User: The target is a DUF2624 domain-containing protein from Bacillaceae: MNLYQQLVKQKLKTITPEELVAYSQDYGLPITVSQAKKILHLARTNDINVFDPQERKKWVRELAKITSPEIAKKANELFLKFVQKK

The starting antibody Fv, with each chain numbered sequentially, is: VH: QVQLQQSGPRLVRPSQTLSLTCAISGDSVTNTGVFWSWIRQSPSRGLEWLGRTFYRSKWFDDYAVSVKSRITVNPDTSRNQFTLQLNSVTPEDTALYYCARETMGESSGSWYIDYWGQGTLVTVSS VL: QSALTQPASVSGSPGQSITISCTGTSSDVEIEAVVSWYQQHPDKAPKVLLYEDSKRASGVSSRFSGSKSGNTASLTISGLQAEDQADYHCSSQLLPLPPVFGGGTKLTVL

Modelled complex:
Amino acid sequence: MNLYQQLVKQKLKTITPEELVAYSQDYGLPITVSQAKKILHLARTNDINVFDPQERKKWVRELAKITSPEIAKKANELFLKFVQKK
Amino acid sequence: QVQLQQSGPRLVRPSQTLSLTCAISGDSVTNTGVFWSWIRQSPSRGLEWLGRTFYRSKWFDDYAVSVKSRITVNPDTSRNQFTLQLNSVTPEDTALYYCARETMGESSGSWYIDYWGQGTLVTVSS
Amino acid sequence: QSALTQPASVSGSPGQSITISCTGTSSDVEIEAVVSWYQQHPDKAPKVLLYEDSKRASGVSSRFSGSKSGNTASLTISGLQAEDQADYHCSSQLLPLPPVFGGGTKLTVL
Repeated sequence: MNLYQQLVKQKLKTITPEELVAYSQDYGLPITVSQAKKILHLARTNDINVFDPQERKKWVRELAKITSPEIAKKANELFLKFVQKK
Repeated sequence: QVQLQQSGPRLVRPSQTLSLTCAISGDSVTNTGVFWSWIRQSPSRGLEWLGRTFYRSKWFDDYAVSVKSRITVNPDTSRNQFTLQLNSVTPEDTALYYCARETMGESSGSWYIDYWGQGTLVTVSS
Repeated sequence: QSALTQPASVSGSPGQSITISCTGTSSDVEIEAVVSWYQQHPDKAPKVLLYEDSKRASGVSSRFSGSKSGNTASLTISGLQAEDQADYHCSSQLLPLPPVFGGGTKLTVL
């Protein structure tokens, strides 16, 4: 697990639902505080490694249930754009 | 044109609080498209991001882990400025301090620093 | 222990091209975090040269160009001039993570 993966995991532990909403808006991913609470609860209780492609596919499906297929698709595209495995 | 003008004392004694101010012209501290940040530079550590404050329907802040227990960055909307407070300083906090604006590039999620203040050399010494 | 590694110094003669590298520490996952470059003359604040890997900030000469391949970003200065003698810093940022900086590179124009 590289340094960026460690930084993401640390940030995930401390980020608040309101902060997630604010940063998501900066990415063009509008979510509600209620959706952000569900996303953070799921991420923190399941120890999901978003850098593992198979775990990420499961995460994208759960994100679509919480938000929408459109938001989940855009989020996955942004993740793959900025964080890729060769 | 955006300008960031810094002010504050240049000599601080150990254990005291370092306080600096960054006055903004050509933009508003409530601009929802940017972050307002403090960065310091020393020979031993180079450039080091300390933290930011930003407005997105309410005020948020985010601080570097290394200083999180000692730092506060506060906006002042009435004076259109933001401040740095760093508590319990030691000689290790001697550095050149910059305020800065972070702004979004053309792609979502890409950010960079487009304006820097002039810098304030702060010496922590007895 | 910067997350971004730059050479400590580079040098070149007027008219030549030089390249400054900025390498991340990842080996298994290629992080495509956007890179920005800052020029800092002695006793001056840094100023942005490039953002989003290769885009020039307003007023920056086309002699400055950027690229990124794999885990390495590069700043290239063509037609080197005496006033290009400065420190050059790379930085990367991916929200919500804070920006990180390279250690800086001192460019000497001989």

All structures and binding changes here are computed, not measured. What's the likely effect of heavy W59F?

Model: Likely no real change in predicted binding. Neither aromatic side chain at this CDR-H2 position makes steady contact with the target, and the starting design remains the reference.

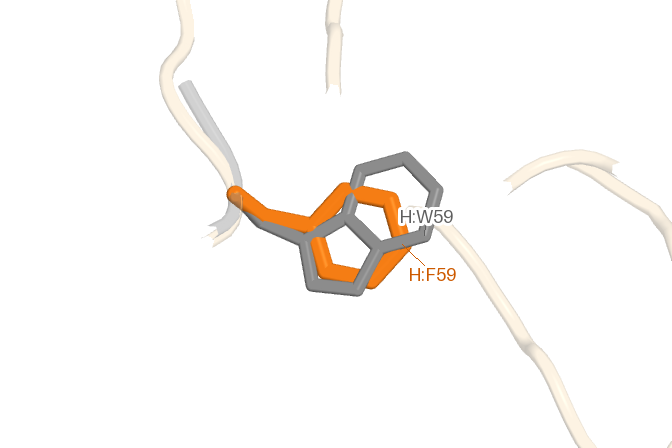
Heavy W59F, with the old side chain gray and the new orange; target residues, otherwise blue, are too distant to appear. Each close-up shows one of several predicted models, with close polar atoms joined by dashes; only those that persist from model to model count as bonds in the text.

User: Can light E30T be regarded as beneficial?

Model: No, it is predicted to be inconsequential. Glu30 in CDR-L1 forms a backbone hydrogen bond with target Gln84 and rests against Lys86. Threonine only grazes target Lys85, so those contacts seem dispensable.

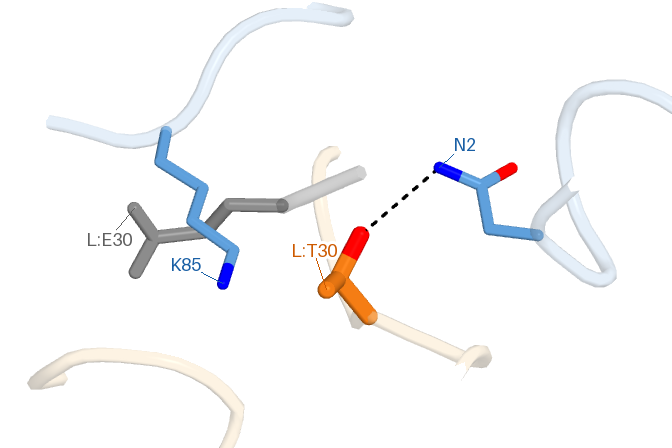
Light E30T near target Asn2 and Lys85, with the old binder overlaid on the new pose.

User: Would ordering light E30G give me a better binder?

Model: No, the prediction is an equivalent binder. Glycine gives up the same contacts and makes no steady replacement, again suggesting that this glutamate contributes little.

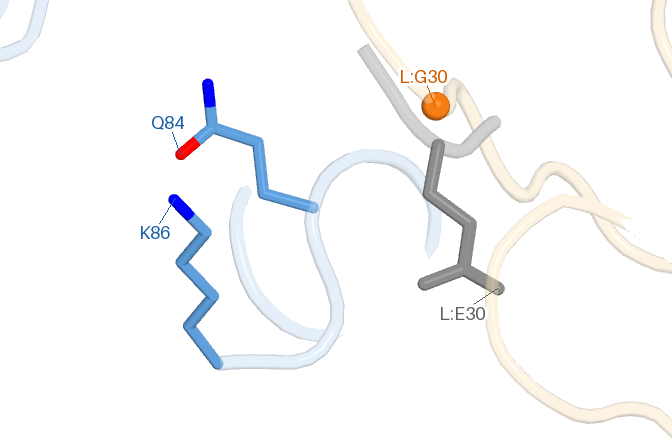
Light E30G near target Gln84 and Lys86.

User: Would light E30T/P96Y bind weaker than the reference, or stronger?

Model: Weaker, by prediction. Thr30 has no steady contact. In CDR-L3, Tyr96 keeps proline's packing against target Lys11 and Tyr23 and adds packing and a backbone hydrogen bond with Tyr27, but the pose shifts and light Leu95 loses target Tyr23. Since E30T alone is neutral, the bulky tyrosine is the likelier cause.

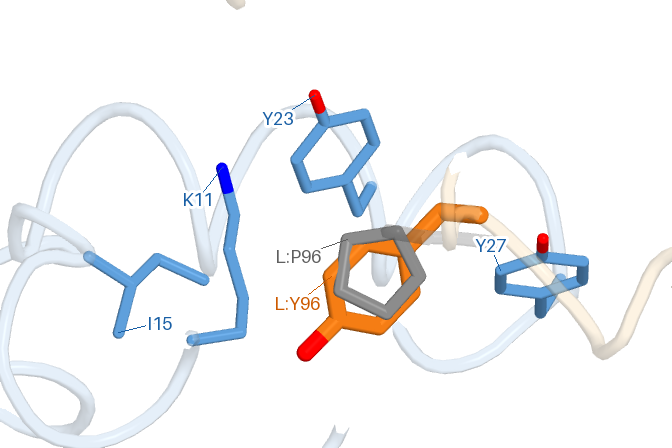
Light P96Y among target Lys11, Ile15, Tyr23 and Tyr27.

User: What's the likely effect of light V29G/I31L?

Model: Likely no real change in modelled binding. In CDR-L1, Val29 only skims the target, while Ile31 lies against target Tyr4 and Val83. Neither replacement holds a steady contact, so this packing appears expendable.

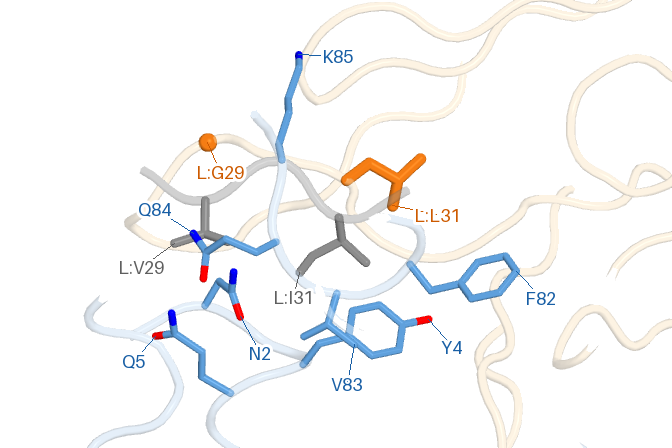
Light V29G/I31L near target Tyr4, Gln5 and Val83.

User: Can light L97Y be regarded as beneficial?

Model: No, it is predicted to be detrimental. Leu97 in CDR-L3 nestles against target Tyr4, Leu7, Val8 and Lys11. Tyrosine hydrogen-bonds to that helix's backbone but loses Tyr4. Hydrogen bonds from heavy Asp62 to target Tyr23 and light Ser92 to target Tyr4 also disappear. This largely hydrophobic patch may fit a smaller aliphatic side chain better.

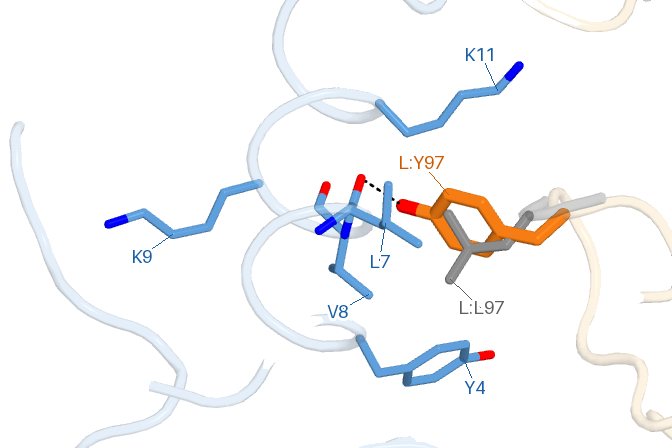
Light L97Y against target Tyr4, Leu7, Val8 and Lys11.

User: Would ordering heavy R56G/light V29F give me a better binder?

Model: No, a far worse binder is predicted. Glycine removes the CDR-H2 arginine that lies against target Ala22 and forms a salt bridge with Asp26, while phenylalanine enlarges a marginal CDR-L1 contact. The variant cannot be placed reliably on the target, so its contacts are unknown and neither substitution can be singled out.

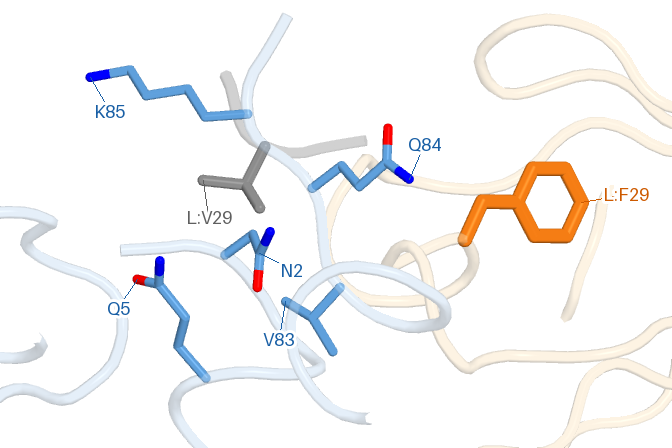
Light V29F overlaid on the earlier pose, near target Asn2, Gln5 and Val83.

User: Would light D53V bind weaker than the reference, or stronger?

Model: Stronger, by prediction, and it becomes the reference. Neither residue at this CDR-L2 position steadily touches the target, so the effect is presumably indirect. Light Asp28 gains hydrogen bonds to target Gln5 and Gln84, and light Val29 settles against target Tyr4, which loses its bond to light Ser92.

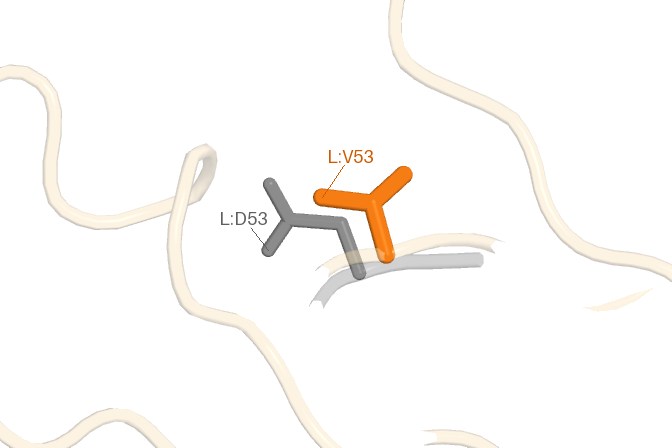
Light D53V, with no target residue close enough to draw.

User: What's the likely effect of heavy S107G/light E30D?

Model: Likely a gain in predicted binding, and both are carried forward. Light Glu30, by now against target Phe82, Val83 and Gln84, gives way to an aspartate that bonds to the Val83 backbone, touches Lys85 and forms a salt bridge with Lys86. Light Ser26, Glu32 and Asn71 also engage target Lys85. Position 107 in CDR-H3 only brushes the target either way. Acidic residues plausibly suit this lysine-rich tail, but neither substitution is tested alone.

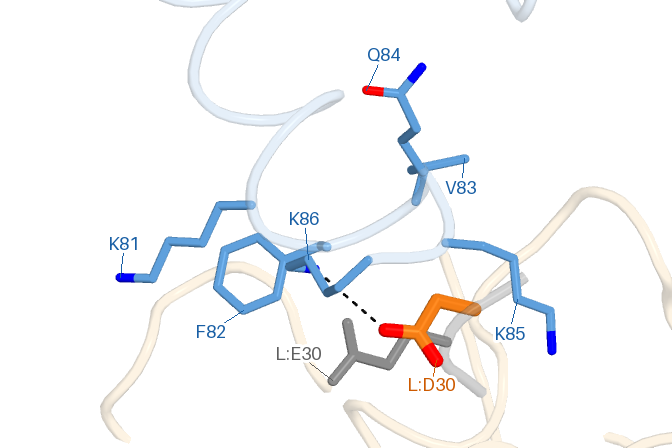
Light E30D beside target Lys81 through Lys86.

User: Can heavy R56H/W111K be regarded as beneficial?

Model: No, it is computed to be detrimental. His56 keeps target Ala22 but loses the salt bridge to Asp26, and Lys111 in CDR-H3 hardly reaches that aspartate, which tryptophan packs against. Both loosen contact with the same residue, a plausible cause, though their shares are unknown.

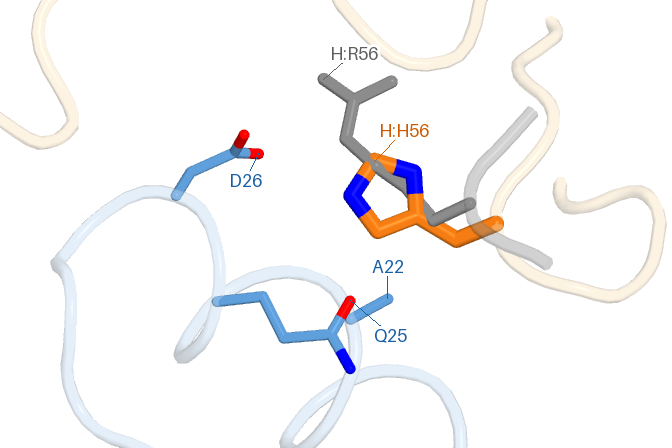
Heavy R56H near target Ala22, Gln25 and Asp26.

User: Would ordering heavy F60Y give me a better binder?

Model: No, an equivalent one is expected, so phenylalanine stays. Both rings lie across target Glu18, Glu19 and Ala22 from CDR-H2, and the hydroxyl adds no evident bond.

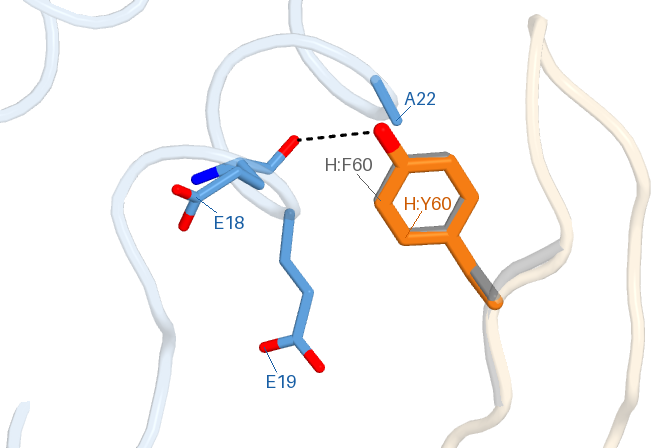
Heavy F60Y against target Glu18, Glu19 and Ala22.

User: Would heavy F60K/G107V bind weaker than the reference, or stronger?

Model: Far weaker, by prediction. Lys60 loses the ring's packing and only grazes target Glu18. Val107 gains packing with target Phe82, while light Asp30 and Asn71 lose hydrogen bonds to the target's C-terminal end. Opposite charge seems a poor substitute for a flat ring on this helix, although the valine may share the blame.

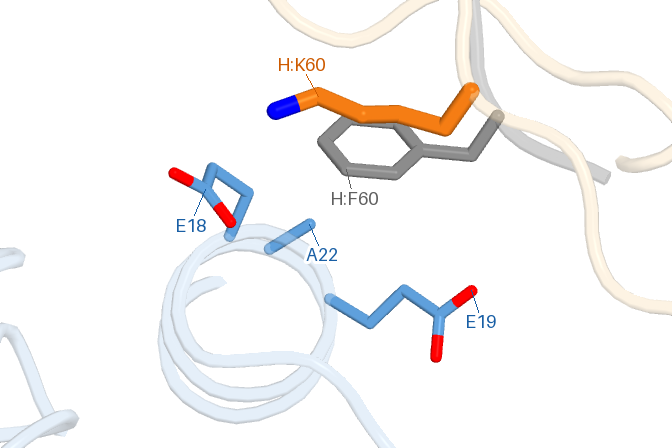
Heavy F60K near target Glu18, Glu19 and Ala22.

User: What's the likely effect of heavy F60R/light V34P?

Model: Likely a large loss in predicted binding. Arg60 keeps target Ala22 and bonds to the Glu18 backbone, but no longer packs against either glutamate. Pro34 loses valine's contact with target Phe82 and might distort CDR-L1. This again fits a need for a ring at heavy position 60, without isolating it.

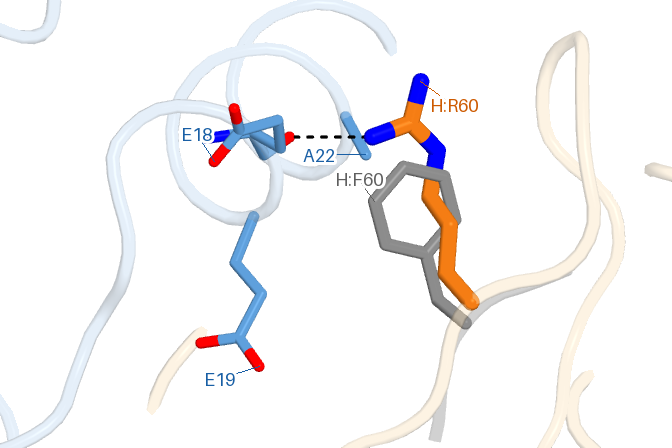
Heavy F60R near target Glu18, Glu19 and Ala22.

User: Can light V100T be regarded as beneficial?

Model: No, it is modelled as inconsequential. Val100 in CDR-L3 scarcely reaches target Leu7, and the similarly sized threonine has no steady contact, so there seems little to lose.

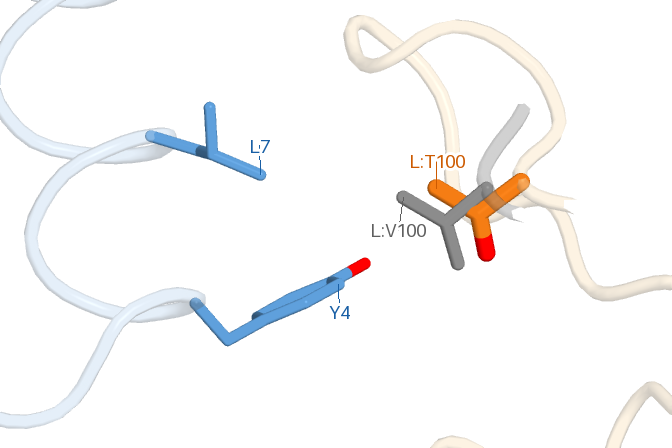
Light V100T near target Tyr4 and Leu7.

User: Would ordering heavy F54W/light V29H give me a better binder?

Model: No, a worse one is predicted. Trp54 in CDR-H2 retains phenylalanine's contact with target Tyr23. His29 keeps target Phe51 but trades Tyr4 for Gln5, while light Asp28 loses its bond to target Gln5 and light Asp30 its salt bridge to target Lys86. Extra bulk at either site could be responsible.

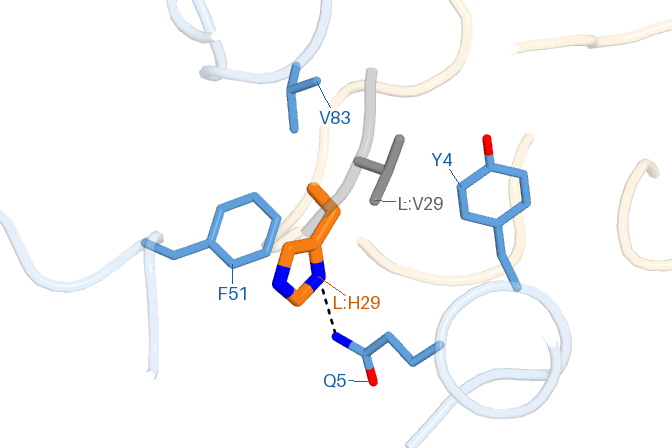
Light V29H among target Tyr4, Gln5, Phe51 and Val83.

User: Would light E32N/P96I bind weaker than the reference, or stronger?

Model: Stronger, by prediction, and the pair joins the reference. Asn32 gives up glutamate's salt bridge to target Lys85, and Ile96 keeps target Lys11 and Tyr23 but loses Ile15. Several hydrogen bonds elsewhere vanish too, so the contacts do not explain the gain. Isoleucine may let CDR-L3 settle differently while staying hydrophobic, but its contribution is not isolated.

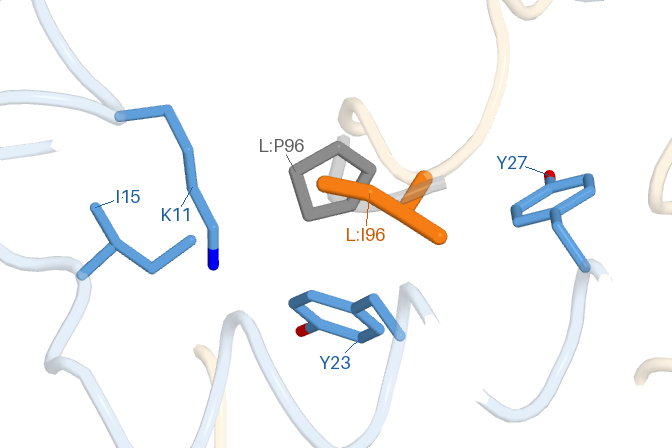
Light P96I among target Lys11, Ile15, Tyr23 and Tyr27.

User: What's the likely effect of heavy F54Y/light L97F?

Model: Likely a loss in predicted binding. Tyr54 adds a hydrogen bond to its packing with target Tyr23, and Phe97 touches target Leu7, Val8 and Lys11 as leucine does. The contacts offer no clear cause, though the L97Y result also suggests that a ring fits poorly at light position 97.

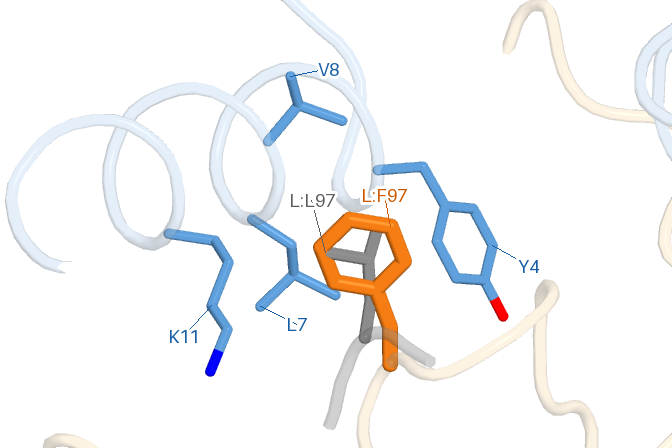
Light L97F near target Tyr4, Leu7, Val8 and Lys11.

User: Which design is best overall, and what does this target want?

Model: The best carries heavy S107G and light E30D/E32N/D53V/P96I. It is predicted to bind far better than the start, with a confidently modelled interface: VH: QVQLQQSGPRLVRPSQTLSLTCAISGDSVTNTGVFWSWIRQSPSRGLEWLGRTFYRSKWFDDYAVSVKSRITVNPDTSRNQFTLQLNSVTPEDTALYYCARETMGEGSGSWYIDYWGQGTLVTVSS VL: QSALTQPASVSGSPGQSITISCTGTSSDVDINAVVSWYQQHPDKAPKVLLYEVSKRASGVSSRFSGSKSGNTASLTISGLQAEDQADYHCSSQLLILPPVFGGGTKLTVL

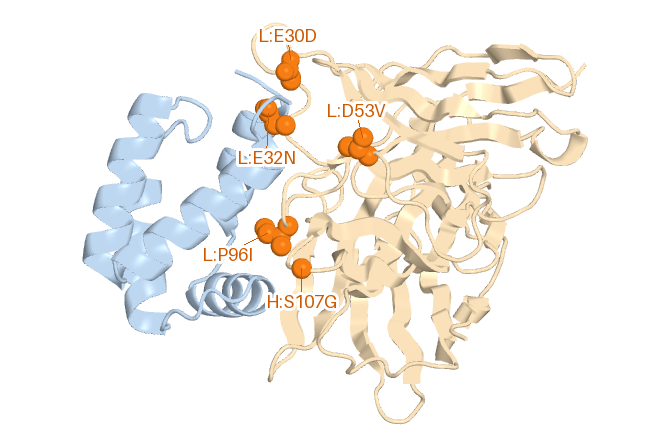
The final complex, with the target pale blue, the binder pale orange and the substituted side chains as orange spheres.

The predictions favor aromatic packing along the target helix from Glu18 to Tyr27. Heavy Phe35 and Phe54 meet target Tyr23, which also hydrogen-bonds to heavy Arg52. Phenylalanine or tyrosine at heavy position 60 covers target Glu18, Glu19 and Ala22, while heavy Arg56 and Trp111 hold target Asp26.

On the light chain, they favor aliphatic side chains in CDR-L3: Leu94 and Leu95 against target aromatics including Tyr4, Tyr27 and Phe82, Ile96 against target Lys11 and Tyr23, and Leu97 against target Leu7, Val8 and Lys11. Light Val53 helps without direct contact, and CDR-L1 tolerates several lost contacts.

They disfavor rings at light positions 96 and 97, larger residues at light 29 or heavy 54, basic residues at heavy 60, and loss of heavy Arg56. Apart from light L97Y, these warnings rest on paired substitutions, so each is tentative.